# Nanobody replacements against a putative addiction module antidote protein

A positively charged arginine stood out among the glutamates and hydrophobic side chains of this largely helical site. It belonged to the target, a putative addiction module antidote protein from Pseudomonadota. All structures and binding outcomes here were computational predictions, not assay results.

Target sequence: MKKEKFSRLDPAEFLETEEEMRLYLQITLEENGIKSFQRALGTVARARGMNELAEKTGLGRQNLYKALTEEANPKIETISKVVEALGMKLTVSA

Starting nanobody (VHH), numbered sequentially along the chain: QVQLVESGGGLVQAGGSLTLSCVASGRTDVIKVMGWFRQAPGKEREFVAAINWSDGSTNYADSVKGRFTISRDDAKNTVYLQMNSLKPEETAVYYCAAAVPHLISDSSNEYHYWGQGTQVTVSS

In silico complex, binder last:
Amino acid sequence: MKKEKFSRLDPAEFLETEEEMRLYLQITLEENGIKSFQRALGTVARARGMNELAEKTGLGRQNLYKALTEEANPKIETISKVVEALGMKLTVSA
Amino acid sequence: QVQLVESGGGLVQAGGSLTLSCVASGRTDVIKVMGWFRQAPGKEREFVAAINWSDGSTNYADSVKGRFTISRDDAKNTVYLQMNSLKPEETAVYYCAAAVPHLISDSSNEYHYWGQGTQVTVSS
Repeated sequence: MKKEKFSRLDPAEFLETEEEMRLYLQITLEENGIKSFQRALGTVARARGMNELAEKTGLGRQNLYKALTEEANPKIETISKVVEALGMKLTVSA
Repeated sequence: QVQLVESGGGLVQAGGSLTLSCVASGRTDVIKVMGWFRQAPGKEREFVAAINWSDGSTNYADSVKGRFTISRDDAKNTVYLQMNSLKPEETAVYYCAAAVPHLISDSSNEYHYWGQGTQVTVSS
């Protein structure tokens, strides 16, 4: 049986530059909230390379995949390590 | 920052046609994808169509393929949805949406900016 569906591409395939990745993360957090930000981190991690990120963070690759989803409840320390490994910083502004 | 304003909704008979417009204003240089979602009463918001602003590529929900056409006018920061052969079950509020990266998605949670919605009613 052939199933015709709207083609769904991994968003990671459309993040090519560091600036695009940073802007995607920033605007996702600002406009769509923390759970969307967790998913967006997973997307950027796949775009940059999950193996390299696992090495930089010291986290297992499967643990990263699970942690960087909307449904997960990762520790803030985990999120901080991922952001830092991507060459970015979490900041607070008013 | 970015505002999206839809227009063109209204009442139309089944089999009829309607064109929706969405004008983007503000920091529009960050927008890479624009599209349309719709929500009927008591249902979840569903993807209709989207267009990639940089290369003009498009994607459509299977239910509208061949009947709806999404297009753009870069000079006016406007996206259009031409809807032909409308069916009563397509009665819904139609929302314009925009996404920052080059990300055509059928998931509403990947879109960052939303319009107020415009009502489309298709009568028998």

The binder relied mainly on CDR3. Its Glu110 formed a salt bridge with that arginine, target Arg39, while its His112 lay against target Tyr24, Ile27, Thr28 and Glu31. Each trial modified the incumbent, the best binder design so far.

## Trial 1: p.His102Arg, p.Asp106Pro, p.Asn109Glu, p.His112Asn

Here four CDR3 replacements were examined, and predicted binding was essentially unaffected. Arg102 gained salt bridges to target Glu16 and Glu20, but Glu109 brought like charge near target Glu70, so the effects may have cancelled. Pro106 still touched target Phe6, and Asn112 traded packing for hydrogen bonds.

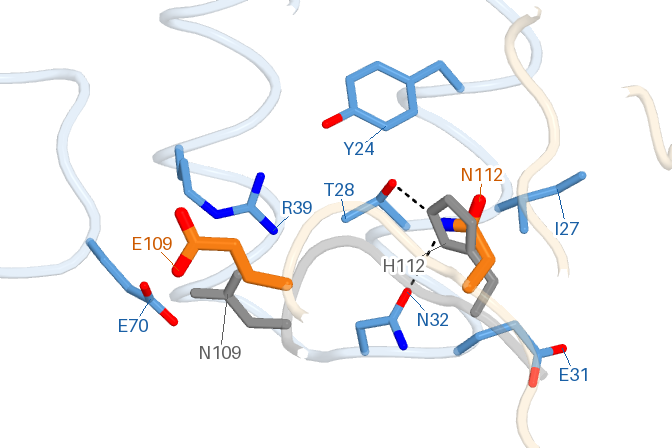
p.His112Asn and p.Asn109Glu near target Thr28, Arg39 and Glu70, with old side chains gray, new ones orange and target residues blue. Each close-up shows one of several predicted models, with close polar atoms joined by dashes; the discussion ignores those that don't recur across predictions.

## Trial 2: p.His112Asn

When p.His112Asn was evaluated alone, the prediction was neutral. The smaller amide kept target Ile27 and the Thr28 hydrogen bond but left Tyr24 and Glu31. New hydrogen bonds to target Asn32 perhaps compensated, although binder Tyr111 lost its own backbone bond there.

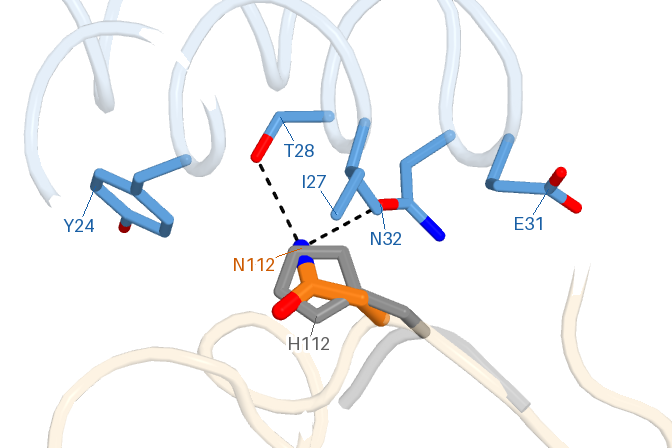
p.His112Asn beside target Ile27, Thr28 and Asn32.

## Trial 3: p.Ile104Leu

With p.Ile104Leu in CDR3, the incumbent was predicted to be outperformed, and the replacement was carried forward. Ile104 had rested on target Phe6, whereas leucine only grazed target Ser7. Binder Phe47, Asn59 and Asp106 also left Phe6. These losses did not explain the gain.

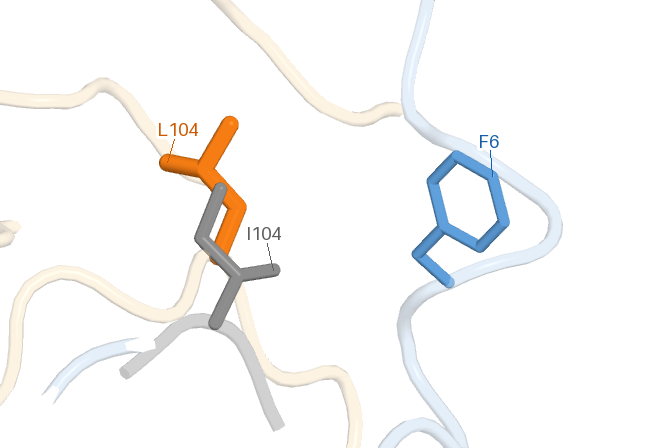
p.Ile104Leu beside target Phe6.

## Trial 4: p.Thr58Tyr, p.Ser105His, p.Asp106Thr, p.His112Ser

Due to these replacements, the modelled interaction was severely undermined, leaving no reliable pose. Binder Thr58 and Ser105 had lacked steady contacts, but Asp106 had hydrogen-bonded to target Ser7. Serine was perhaps too small to replace the packing of His112, though its effect was not isolated.

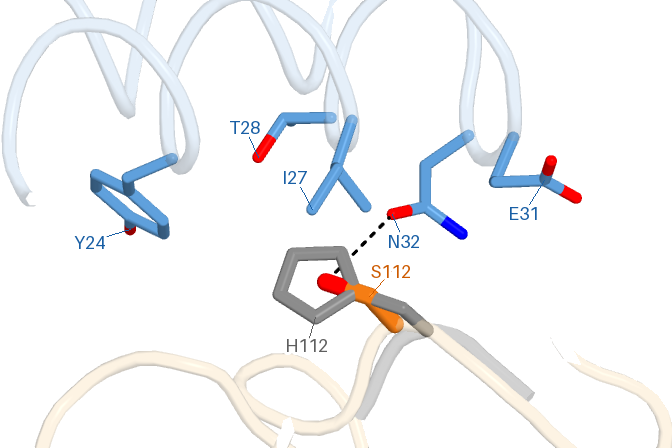
p.His112Ser near target Tyr24, Ile27 and Thr28.

## Trial 5: p.Arg27Pro, p.Asn59Pro, p.Leu103Glu, p.Ser105Lys

In this variant, altered in all three CDRs, predicted recognition was far poorer and the pose uncertain. Binder Leu103 had covered target Pro11 and Phe14, a nonpolar surface ill suited to a carboxylate. The prolines could also have distorted CDR1 and CDR2.

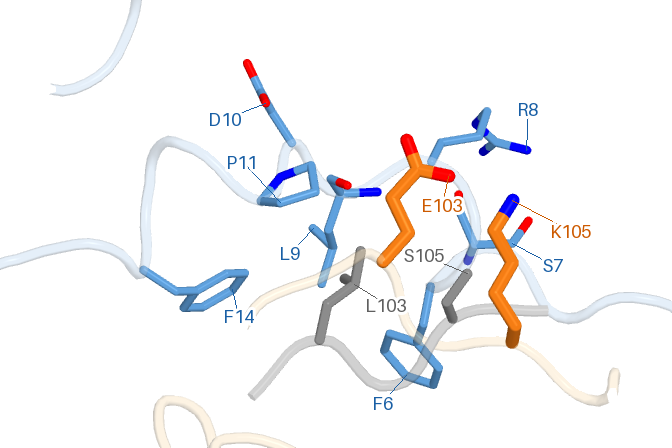
p.Leu103Glu and p.Ser105Lys near target Leu9, Pro11 and Phe14.

## Trial 6: p.His112Asn

Here p.His112Asn was examined again, now alongside Leu104, and predicted binding was diminished. It made the same trade of packing for bonds to target Asn32, while binder Asn59 and Leu104 settled onto target Phe6. The contacts did not show why a previously neutral trade now carried a cost.

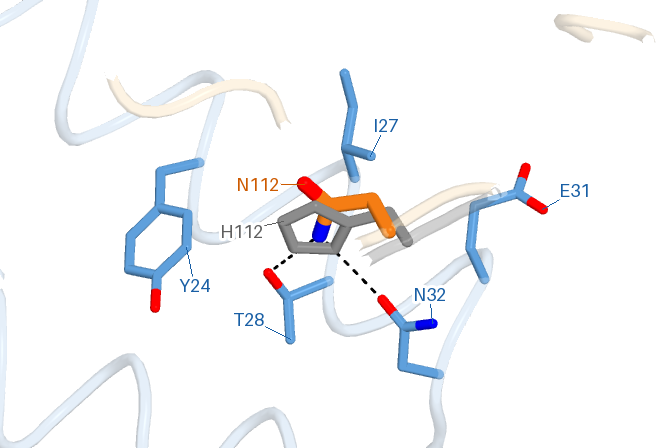
p.His112Asn among target Tyr24, Thr28 and Asn32.

## Trial 7: p.Glu110Gln

The CDR3 replacement p.Glu110Gln was evaluated, and the prediction was strongly unfavorable, with no dependable pose. Glutamate had touched target Pro11, hydrogen-bonded to Tyr24 and paired with Arg39. Glutamine has nearly the same shape without the charge, which suggested that the salt bridge was an anchor.

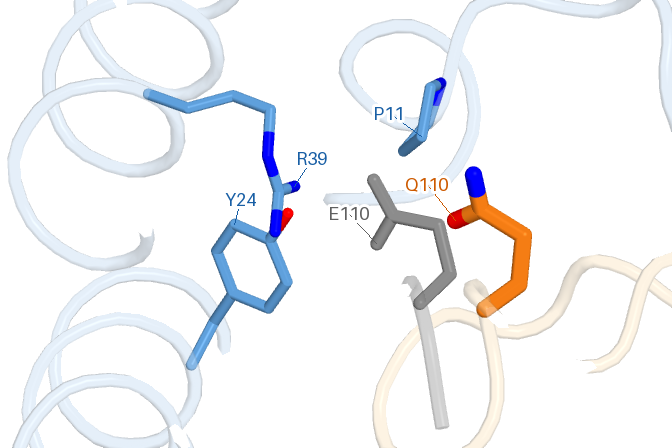
p.Glu110Gln with target Pro11, Tyr24 and Arg39.

## Trial 8: p.Ser105Tyr, p.His112Val

Against this CDR3 pair, the incumbent was predicted to remain much the better binder. The variant could not be placed confidently. Valine's side chain could not supply histidine's hydrogen bond to target Thr28, though the added bulk of Tyr105 may also have mattered.

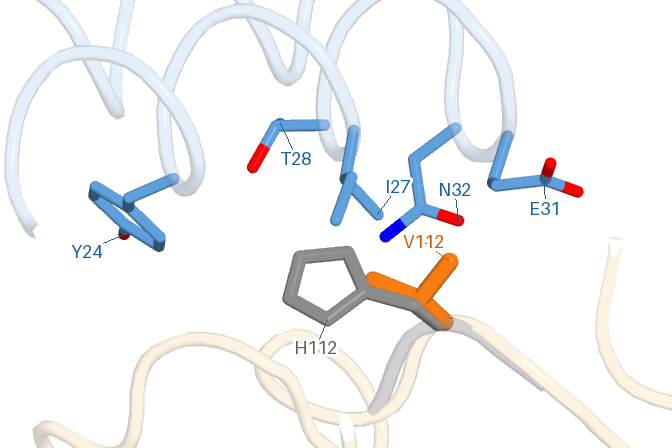
p.His112Val, laid onto the earlier design's pose, near target Ile27 and Thr28.

## Trial 9: p.Leu104Phe, p.Ser105Glu, p.Asp106Gly, p.Tyr113Phe

Due to these CDR3 replacements, the predicted interaction was undermined and its geometry left unclear. Glycine removed the side chain beside target Ser7 and may have loosened the loop. Position 113, previously against target Ile27 and Glu31, lost its hydroxyl. No single cause could be assigned.

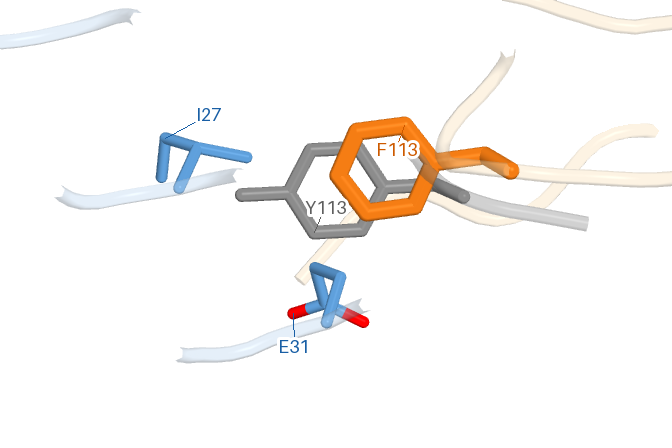
p.Tyr113Phe beside target Ile27 and Glu31.

## Trial 10: p.His102Arg

In the p.His102Arg variant, predicted recognition was intact but no better, so the incumbent stayed. Histidine had leaned on target Phe14, whereas the longer, positive arginine reached target Glu16 and Glu20. The salt bridges apparently just repaid the lost packing.

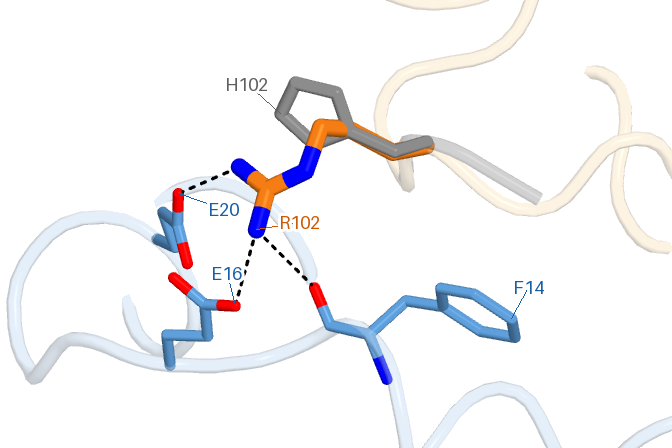
p.His102Arg with target Phe14, Glu16 and Glu20.

## Trial 11: p.Leu103Met, p.Asp106Thr, p.Asn109Glu, p.His112Phe

Here another CDR3 set was examined, and predicted binding was greatly diminished, with no trustworthy pose. Phe112 lacked a side-chain partner for the hydrogen bond to target Thr28, and Glu109 risked repelling target Glu70. That glutamate had been tolerated in trial 1, however, so it was probably not the whole cause.

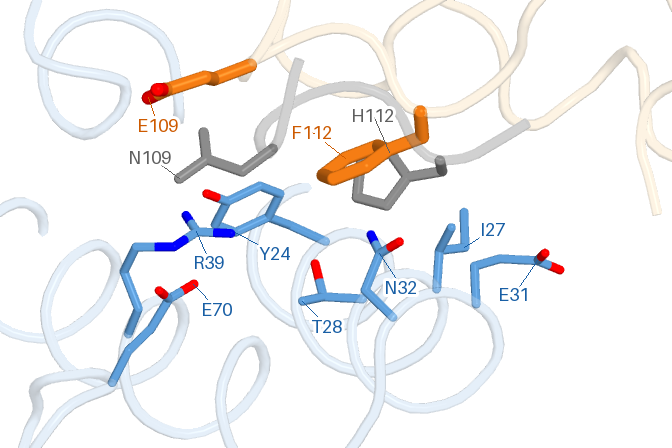
p.His112Phe and p.Asn109Glu near target Thr28, Arg39 and Glu70.

## Trial 12: p.His102Arg, p.Asp106Pro, p.Ser108Ala, p.His112Gln

With these replacements, the incumbent was predicted only to be matched. In a shifted pose, Arg102 reached target Phe14, Glu16 and Glu20, and Gln112 met target Ile27 and Asn32. Possibly offsetting this, Pro106 lost target Ser7 and binder Glu110 lost its bond to target Tyr24. Position 108 still made no steady contact.

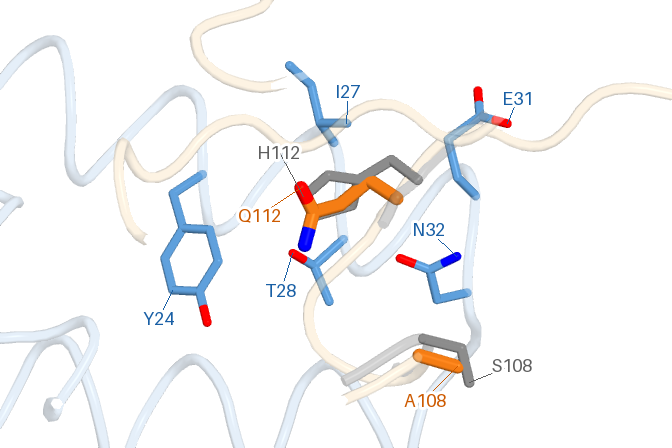
p.His112Gln and p.Ser108Ala with target Tyr24, Ile27 and Asn32.

## Trial 13: p.Arg27Ile, p.Leu103Tyr

Due to this pair, the computed interaction was undermined, and no clear pose emerged. Binder Arg27 in CDR1 had no steady partner, so one plausible reading was that tyrosine fitted less well than leucine over target Pro11 and Phe14.

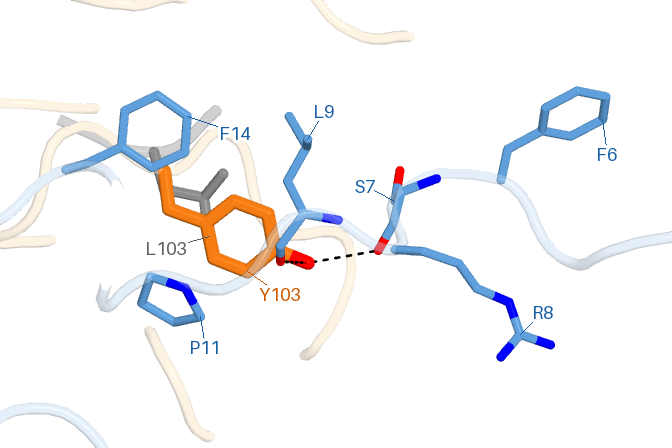
p.Leu103Tyr near target Leu9, Pro11 and Phe14.

## Trial 14: p.Val30Phe, p.Val100Tyr

In this variant, predicted recognition was better, and both replacements were carried forward. Each valine had touched only target Ile27. As the pose shifted, Phe30 in CDR1 added target Leu23, and Tyr100 in CDR3 added target Glu20, Leu23 and Tyr24. The rings probably covered the helical surface more fully, though neither was tested alone.

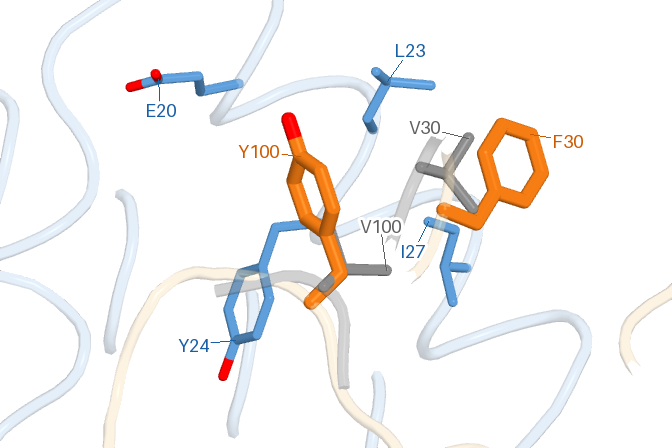
p.Val100Tyr and p.Val30Phe with target Glu20, Leu23, Tyr24 and Ile27.

## Trial 15: p.Tyr113Arg

Here p.Tyr113Arg was examined, and predicted binding was sharply diminished, without a credible pose. Tyrosine had lain against target Ile27 and Glu31. Arginine might seem a natural partner for that glutamate, but the broad ring apparently mattered more than opposite charge.

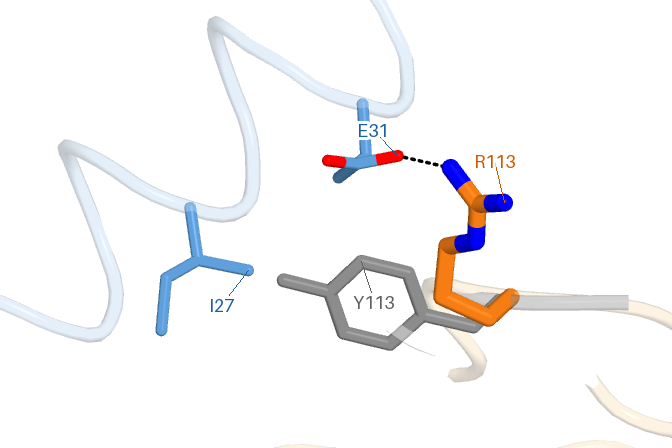
p.Tyr113Arg beside target Ile27 and Glu31.

## Trial 16: p.Pro101Ile, p.His102Arg, p.Asn109Arg, p.His112Asn

These CDR3 replacements were evaluated together, and the prediction was favorable, so all four were kept. Ile101 extended proline's contacts with target Leu15 and Tyr24 to Pro11 and Phe14. Arg102 paired with target Glu20. Arg109 bridged to target Glu70 and Glu71 and kept the backbone bond to target Arg39 despite their like charges.

Asn112 again bonded to target Thr28 and Asn32, while binder Glu110 and Tyr111 lost hydrogen bonds. Broader packing and complementary charge plausibly outweighed those losses, but the credit belonged to the set.

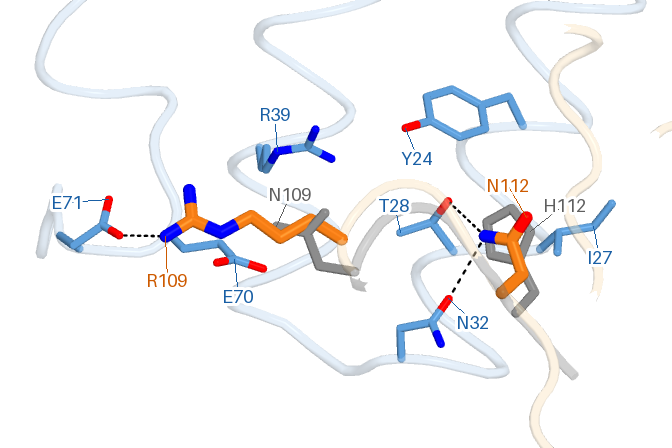
p.His112Asn and p.Asn109Arg with target Asn32, Arg39, Glu70 and Glu71.

## Trial 17: p.Asn59Val, p.Tyr100Ile, p.Leu103Trp, p.Asp106Thr

Against these replacements, the incumbent was predicted to remain the better binder. Ile100 no longer reached target Glu20, and Trp103 met only leucine's existing partners, target Leu9, Pro11 and Phe14. Val59 and Thr106 made no steady contacts, and binder Arg109 lost target Glu71. The two lost contacts may have explained the decline.

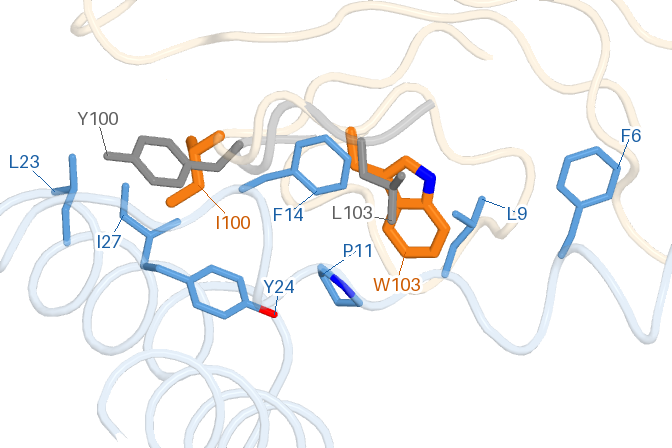
p.Tyr100Ile and p.Leu103Trp near target Pro11, Phe14, Leu23 and Tyr24.

## Trial 18: p.Arg102His

Due to the reversion p.Arg102His, the modelled interaction was severely undermined and the pose became unreliable. Histidine, shorter and mostly neutral, was unlikely to sustain the salt bridge to target Glu20. The two residues had performed alike in trial 10, so arginine's value seemed to depend on the replacements made since.

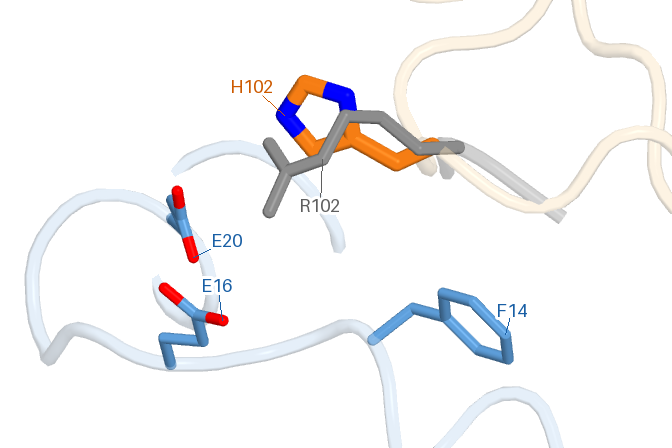
p.Arg102His with target Phe14, Glu16 and Glu20.

## The overall best design

The trial 16 design was predicted to bind far better than the start, with moderate confidence in its interface. It carried p.Val30Phe, p.Val100Tyr, p.Pro101Ile, p.His102Arg, p.Ile104Leu, p.Asn109Arg and p.His112Asn.

Final sequence: QVQLVESGGGLVQAGGSLTLSCVASGRTDFIKVMGWFRQAPGKEREFVAAINWSDGSTNYADSVKGRFTISRDDAKNTVYLQMNSLKPEETAVYYCAAAYIRLLSDSSREYNYWGQGTQVTVSS

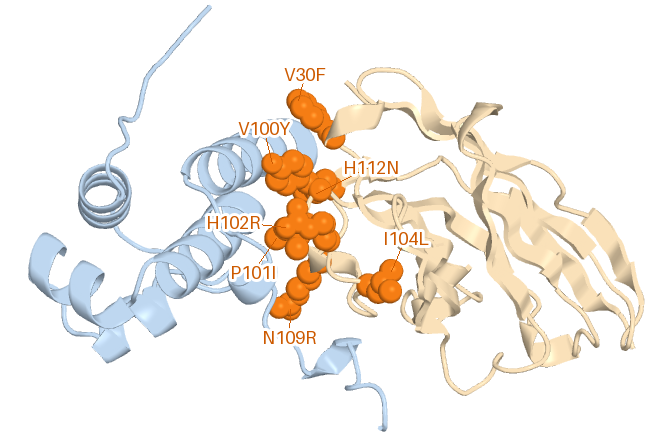
The final complex, with the target pale blue, the binder pale orange and side chains that differ from the start as orange spheres.

## What this target wanted from a binder

The predictions favored aromatic rings at binder positions 30, 100 and 113 around target Ile27, and aliphatic side chains at 101 and 103 over target Pro11 and Phe14. Leucine was preferred at 104, where it finally rested on target Phe6. They also favored complementary charges: binder Glu110 for target Arg39 and, in the final setting, binder Arg102 for target Glu20 and binder Arg109 for target Glu70 and Glu71. Position 112 accepted histidine or, depending on context, an amide near target Thr28 and Asn32.

The clearest things to avoid were neutralizing binder Glu110, replacing Tyr113 with arginine and reverting Arg102 in the final design. Variants with glutamate, methionine or large rings at 103, or serine, valine or phenylalanine at 112, were also predicted to bind less well, although other replacements always accompanied them.